# Side-chain replacements in a nanobody against an HTH gntR-type domain-containing protein

The target is an HTH gntR-type domain-containing protein.

Target sequence: MSWTFDNKKPIYLQIMEKIKLQIVSHTLEPNQQLPTVRELASEAGVNPNTIQRALSDLEREGFVYSKRTTGRFVTKDKELIAQSRKQLSEEELEHFVSSMTHFGYEKEELPGVVSDYIKGV

Starting nanobody, numbered sequentially like the target: QVQLVESGGGLVQPGGSLRLSCAASGSDISNYYMGWYRQAPGEQRESVASMTKLGTIFYADSVKGRFTISRDNAKNTVALQMNSLKPEDTAVYYCHAFRSYSEDYGTYWGQGTQVTVSS

The two are predicted to dock like this:
């Protein structure tokens, strides 16, 4: 099985987020052809209609475009990809800071914590 | 759930200015990534300007230096100041809100406001 879903969130939004992460990470390259709806549904273990909803919403946001009978492709718009990377990174940072302050860290400590962790990897 | 209503569109001559406003209700926009998209007839909707929750701003190359996005969290509004308008700026402009890690998941769109730049 390929994908894990939080059952408290709509599945199609999680699919949208996962595809956006693949685009911003260059796991899916600009202008790359996406797997078909059927292939994605099989990989994710979800109804094809859920995939169709997610892809349609991604297309409306400009992350995906269609070629009539060929299929769907990752956007060529590198500025949109960079914008999305920033938005998604801020969500991760918000989550990180919230978790670390819950653990008792002061916000002022966090740059050092991150720096030390990065050096150790 | 957030609801978005755009206003301020209209007909202007090339070189003119318009200020679009997006009034949000149902949620506090300080928790959202806000943006403006536009769609001309027969074209795919495109991002024009956006602002992250931390205030980082992005503009499409075609509007840089002419358009300014701003938000007013106290009034729960986002604005797009459009200067030096060109015929190619003619489109329906949509307000967009995005949030992925809160109880108000997903993307939200306004109904759109028409901007027409014609000589």
């Amino acid at each position: 099985m390929s994908w894990t879903f939080d059952n408290k969130k709509p599945i199609y939004l999680q699919i949208m987020e996962k595809i956006k992460l693949q685009i911003v990470s260059h796991t899916l390259e600009p202008n790359q052809q996406l797997p078909t709806v059927r292939e994605l549904a099989s990989e994710a273990g979800v109804n094809p209609n859920t995939i169709q909803r997610a892809l349609s919403d991604l297309e409306r946001e400009g992350f995906v475009y269609s070629k009539r009978t060929t299929g769907r492709f990752v956007t060529k718009d590198k500025e949109l990809i960079a914008q999305s990377r920033k938005q998604l990174s801020e969500e991760e940072l918000e989550h990180f800071v919230s978790s670390m302050t819950h653990f008792g860290y002061e916000k002022e400590e966090l740059p050092g914590v991150v720096s030390d962790y990065i050096k150790g990897v | 759930q957030v609801q978005l209503v755009e206003s301020g569109g209209g007909l202007v001559q090339p070189g003119g200015s318009l200020r679009l406003s997006c009034a949000a209700s149902g949620s506090d926009i300080s928790n959202y990534y806000m943006g403006w998209y536009r769609q001309a007839p027969g074209e795919q909707r495109e991002s024009v300007a956006s602002m992250t929750k931390l205030g980082t701003i992005f503009y499409a190359d075609s509007v840089k230096g002419r358009f300014t996005i701003s938000r007013d969290n106290a009034k729960n509004t986002v604005a797009l100041q459009m200067n030096s308008l060109k015929p190619e700026d003619t489109a329906v402009y949509y307000c967009h809100a995005f949030r992925s890690y809160s109880e108000d998941y997903g993307t939200y769109w306004g109904q759109g406001t028409q901007v027409t730049v014609s000589s």

All structures and binding effects described here come from computation rather than measurement.

## Round 1: L54V/Y101F

Under L54V/Y101F, the interface is predicted to become far weaker. In the starting binder, Leu54 of CDR2 rests against target Glu90 and hydrogen-bonds to it through the backbone, while Tyr101 of CDR3 only grazes target Lys9. The variant cannot be placed reliably, and neither replacement can be blamed alone.

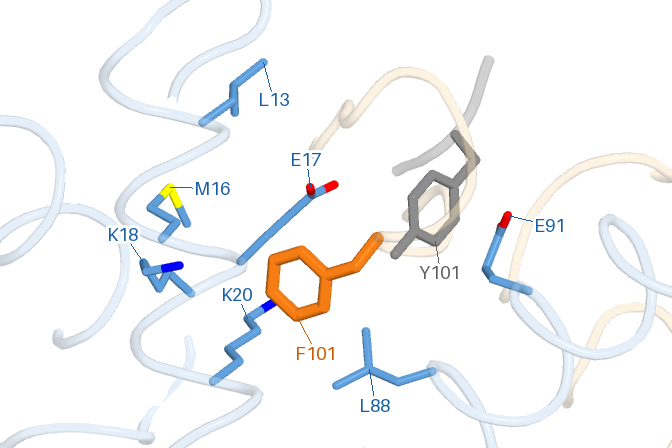
Y101F laid onto the earlier pose near target Leu13, Glu17 and Glu91, with the old side chain gray, the new one orange and target residues blue. Dashes in these pictures mark polar contacts in a single prediction; the description keeps to bonds found in a majority of the models.

## Round 2: Y33L

The Y33L variant probably binds far more strongly, according to the prediction, and becomes the running best. In CDR1, Tyr33 lies against target Gln87, Glu90 and Glu91, with hydrogen bonds to Gln87 and Glu91. Leucine gives up those bonds and settles against Gln83 and Gln87. Binder Thr52 shifts its packing from target Glu90 to Gln83 and Lys86, and binder Asn31 gains a backbone hydrogen bond to Gln87. The smaller side chain may let both loops sit better along this helix.

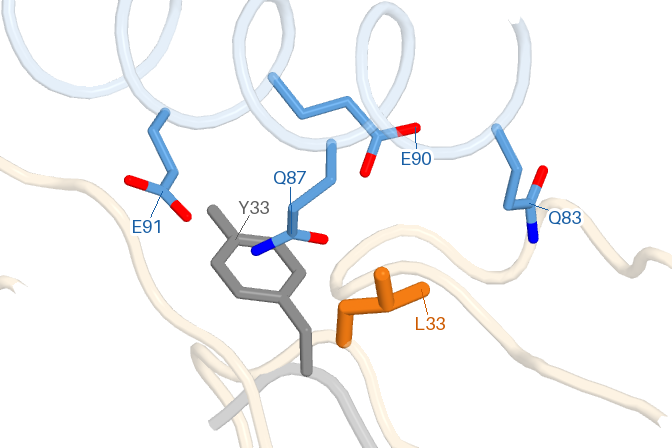
Y33L with target Gln83, Gln87, Glu90 and Glu91.

## Round 3: Y101R

The modelled interface after Y101R is plausibly less stable. Binder Tyr101 now stacks against target His95, hydrogen-bonds to it, and bonds to Glu91 through its backbone. Arginine keeps the backbone bond and the packing and adds a salt bridge to target Glu92, but loses the His95 hydrogen bond. Binder His96 also releases target Glu61. The new charge pair apparently does not repay these losses.

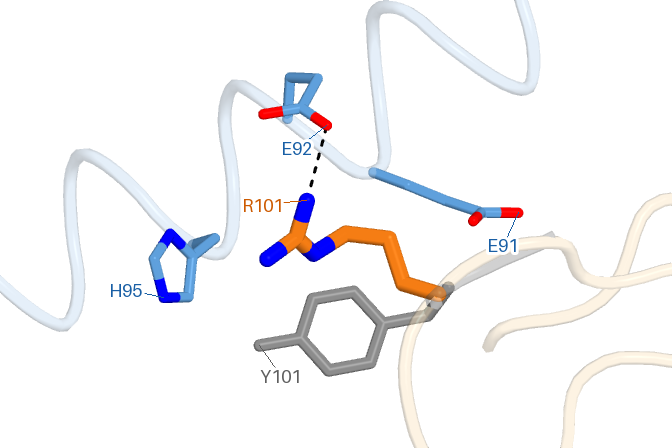
Y101R with target Glu91, Glu92 and His95.

## Round 4: K53R/F98R

Swapping in K53R/F98R is expected to leave a much weaker binder. Lys53 in CDR2 forms a salt bridge with target Glu94, and Phe98 in CDR3 nestles against target Lys20, Gln87 and Leu88. The variant has no dependable pose. A positive charge near Lys20 could be costly, although the two replacements cannot be separated.

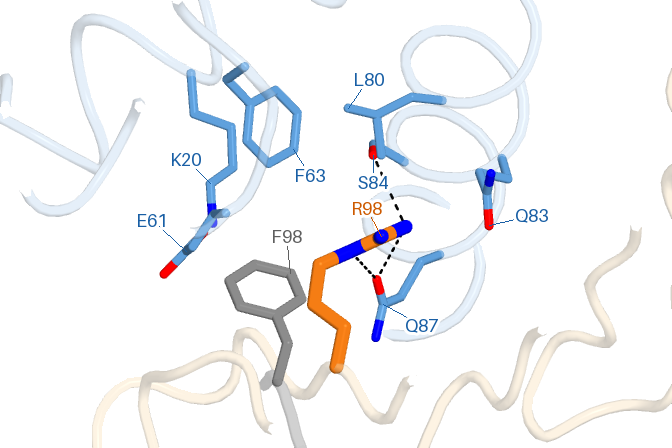
F98R with target residues including Lys20, Glu61 and Gln87.

## Round 5: Y32L/F98L

Predicted affinity for the Y32L/F98L variant falls sharply, and its position on the target is uncertain. Binder Tyr32 in CDR1 only brushes target Gln87, so the loss of the well-packed Phe98 ring is the likelier cause. This fits round 4, but Phe98 is not replaced alone in either case.

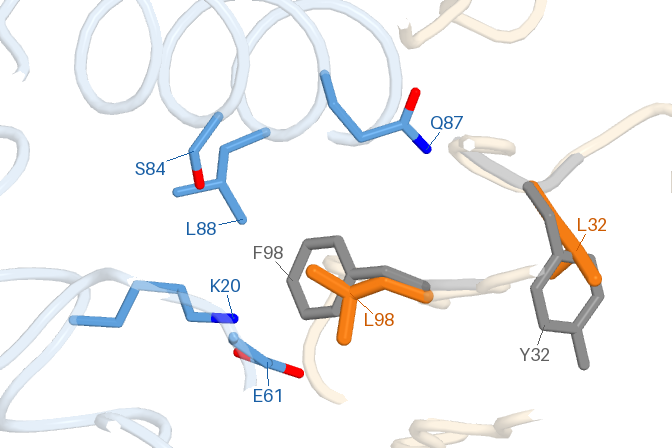
F98L and Y32L laid onto the earlier pose near target Lys20, Gln87 and Leu88.

## Round 6: S50M

It seems from the prediction that S50M binds much less strongly than the running best. Ser50 in CDR2 hydrogen-bonds to target Gln83 through both backbone and side chain. Methionine trades these bonds for packing against Glu79, Leu80 and Gln83, while framework Tyr37 loses its hold on target Glu61. The added bulk may displace the binder.

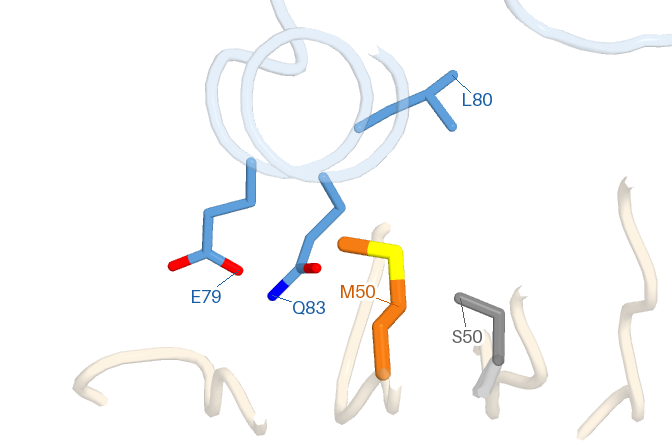
S50M with target Glu79, Leu80 and Gln83.

## Round 7: L54E

Under L54E, the computed interface becomes far weaker, and no trustworthy pose emerges. Binder Leu54 lies against target Glu90, so glutamate would bring like charges together on an already acidic helix. Repulsion is a reasonable inference, although there are no reliable new contacts to confirm it.

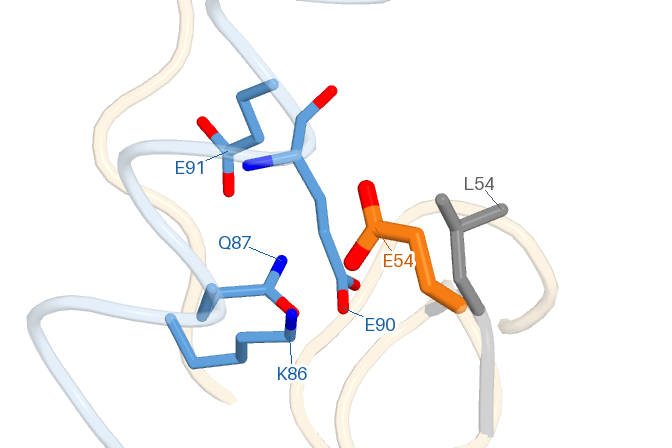
L54E laid onto the earlier pose near target Lys86, Gln87, Glu90 and Glu91.

## Round 8: Y59G

The Y59G variant probably binds less strongly in the model. Position 59 of CDR2 hardly reaches target Glu79 with either residue, so direct contacts do not explain the result. Binder Thr52 and Thr56 lose contacts with target Gln83, suggesting that the tyrosine supports the loop's shape.

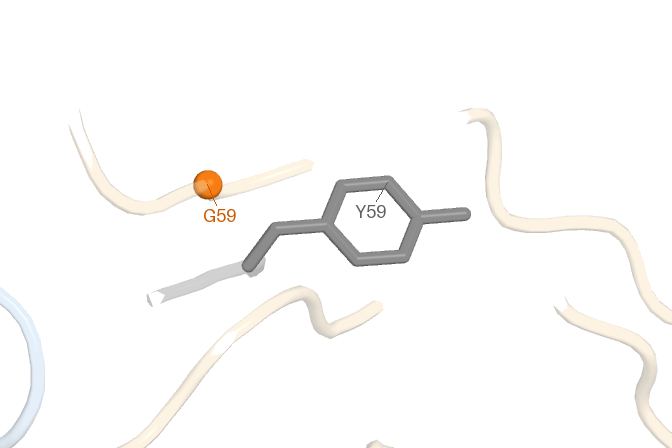
Y59G, with no target residue close enough to be drawn.

## Round 9: Y101K

The predicted interface after Y101K is plausibly less stable. Binder Lys101 retains the backbone hydrogen bond to target Glu91 but loses both the packing and the bond that tyrosine makes with His95. As with arginine, a flexible positive side chain appears to be a poor substitute for the phenolic ring.

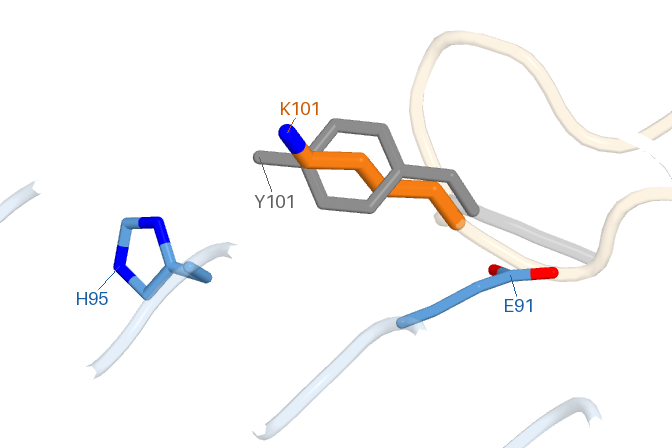
Y101K with target Glu91 and His95.

## Round 10: L54N/Y101N

Swapping in L54N/Y101N is predicted to give a weaker binder. Binder Asn54 preserves leucine's contacts with target Glu90, whereas Asn101 no longer engages Glu91 or His95 consistently. This points toward position 101, although binder Lys53, next to the other replacement, also loses its backbone bond to Glu90.

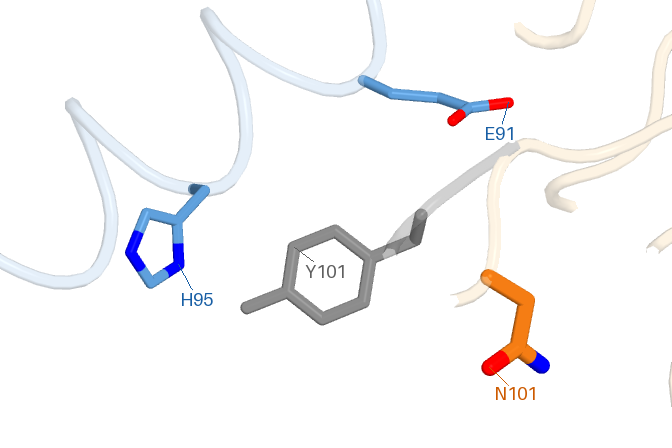
Y101N with target Glu91 and His95.

## Round 11: T56S

Predicted affinity for the T56S variant goes up, and it becomes the running best, carrying Y33L with it. Both residues at this CDR2 position bond to target Gln83 through the backbone. Threonine only leans on target Lys86, whereas serine hydrogen-bonds to it. Removing the methyl group may free the hydroxyl to face the lysine.

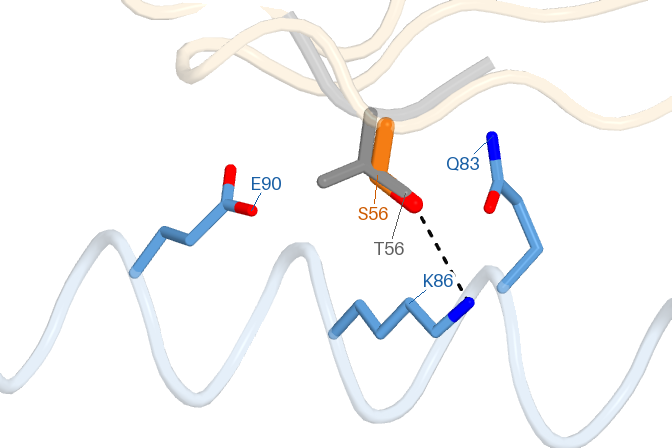
T56S with target Gln83, Lys86 and Glu90.

## Round 12: S56N/Y105G

It seems that S56N/Y105G binds less strongly than the running best, as modelled. Binder Asn56 loses serine's bonds to target Gln83 and Lys86. In CDR3, Tyr105 covers target Leu13, Met16 and Glu17 and hydrogen-bonds to Lys20, while glycine makes no lasting contact. Binder Tyr101 moves onto Met16 and Glu17, evidently without making up the loss. Either replacement could be responsible.

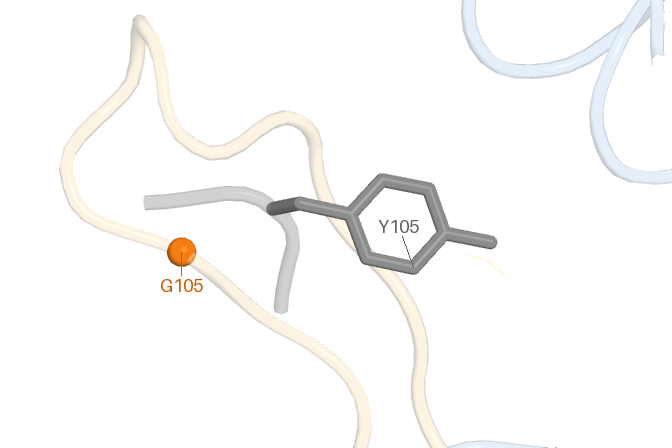
Y105G with the old binder laid onto the new pose and no target residue close enough to be drawn.

## Round 13: E103V/Y105V

Under E103V/Y105V, the interface is expected to become far weaker. In CDR3, Val103 loses the contact that glutamate makes with target Lys9, and Val105 touches target Glu61 instead of the Leu13 helix. The salt bridge from framework Lys64 to target Glu79 also disappears. Valine may be too short at either position, but the individual effects are unresolved.

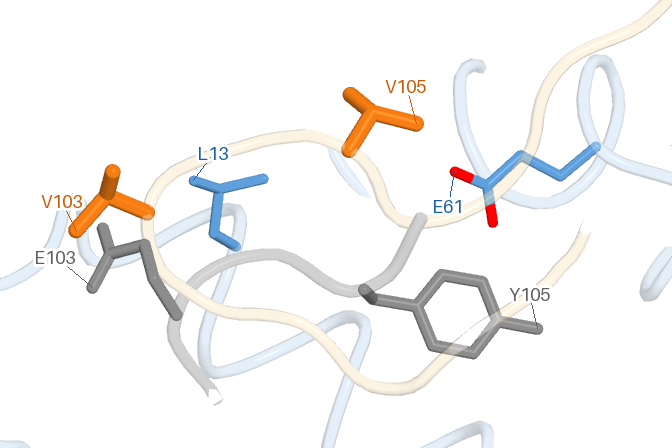
Y105V and E103V, with the old binder laid onto the new pose, near target Leu13 and Glu61.

## Round 14: K53L/T107Y

The K53L/T107Y variant probably binds more strongly, as computed, and becomes the running best, retaining Y33L/T56S. Binder Leu53 keeps the backbone bonds to target Gln87 and Glu90 but gives up lysine's salt bridge to Glu94, which binder Arg99 and Asn31 now engage. In CDR3, Thr107 touches target Met16 and hydrogen-bonds to Glu61, whereas tyrosine spreads across Leu13, Met16, Asp57 and Glu61. This broader, partly hydrophobic contact may help, but the gain belongs to the pair.

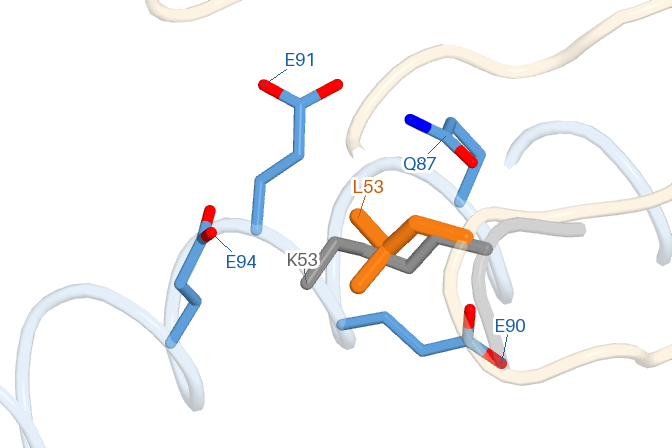
K53L with target Gln87, Glu90, Glu91 and Glu94.

## Round 15: F58Y

The modelled interface after F58Y is plausibly as stable as before, so the running best keeps Phe58. Either ring at this CDR2 position lies across target Glu79, Leu80 and Gln83. Tyrosine adds packing and a hydrogen bond with target Asp77, which may merely offset the hydroxyl's lost interactions with water.

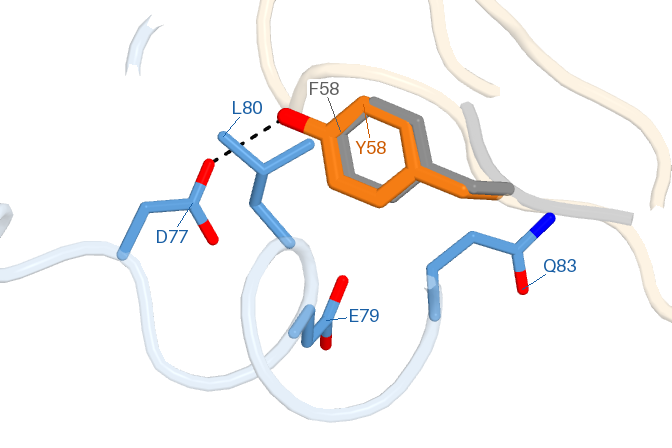
F58Y with target Asp77, Glu79, Leu80 and Gln83.

## Round 16: Y107N

Swapping in Y107N is expected to leave a weaker binder. Binder Asn107 hydrogen-bonds to target Glu61 but abandons the ring's packing against Leu13, Met16, Asp57 and Glu61. Binder Phe98 also loses target Leu88. Broad coverage therefore appears more valuable here than a polar bond alone.

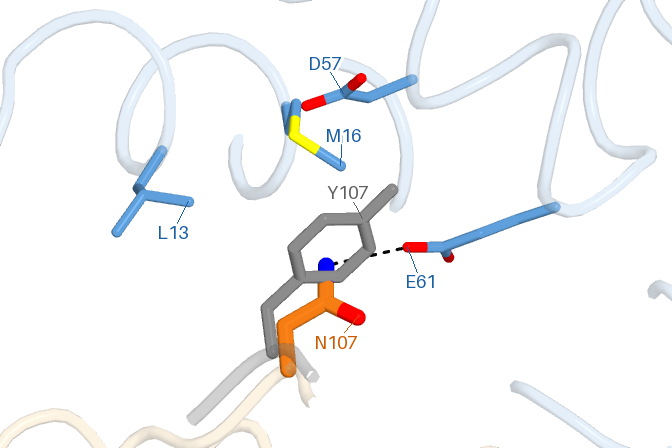
Y107N with target Leu13, Met16, Asp57 and Glu61.

## The final design

The best design overall is that of round 14, carrying Y33L/K53L/T56S/T107Y. It is predicted to bind far more strongly than the starting nanobody, and its modelled interface is confident.

Final sequence: QVQLVESGGGLVQPGGSLRLSCAASGSDISNYLMGWYRQAPGEQRESVASMTLLGSIFYADSVKGRFTISRDNAKNTVALQMNSLKPEDTAVYYCHAFRSYSEDYGYYWGQGTQVTVSS

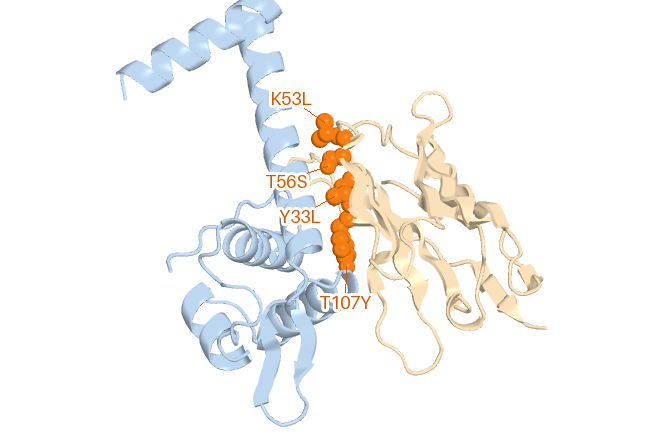
The final complex, with the target pale blue, the binder pale orange and side chains that differ from the start as orange spheres.

## What the target asks of a binder

Along the target helix from Glu79 to His95, the predictions favor a close fit by CDR1 and CDR2. Binder position 33 prefers leucine to tyrosine against target Gln87, and serines at 50 and 56 supply hydrogen bonds to target Gln83 and Lys86. Leucines at binder positions 53 and 54 lie against target Glu90, although the benefit of Leu53 alone is unknown. Either phenylalanine or tyrosine serves at binder position 58.

In CDR3 the predictions favor aromatic rings: Tyr101 against target His95, and Tyr107 across target Leu13, Met16, Asp57 and Glu61. Binder Phe98, on target Gln87 and Leu88, and binder Tyr105, on target Pro10 and Leu13, also seem worth keeping, though that evidence comes only from paired replacements.

The predictions disfavor bulk at binder position 50, a negative charge at 54, glycine at 59 and asparagine at 107. They also disfavor lysine or arginine at 101, even though the neighboring target surface is acidic.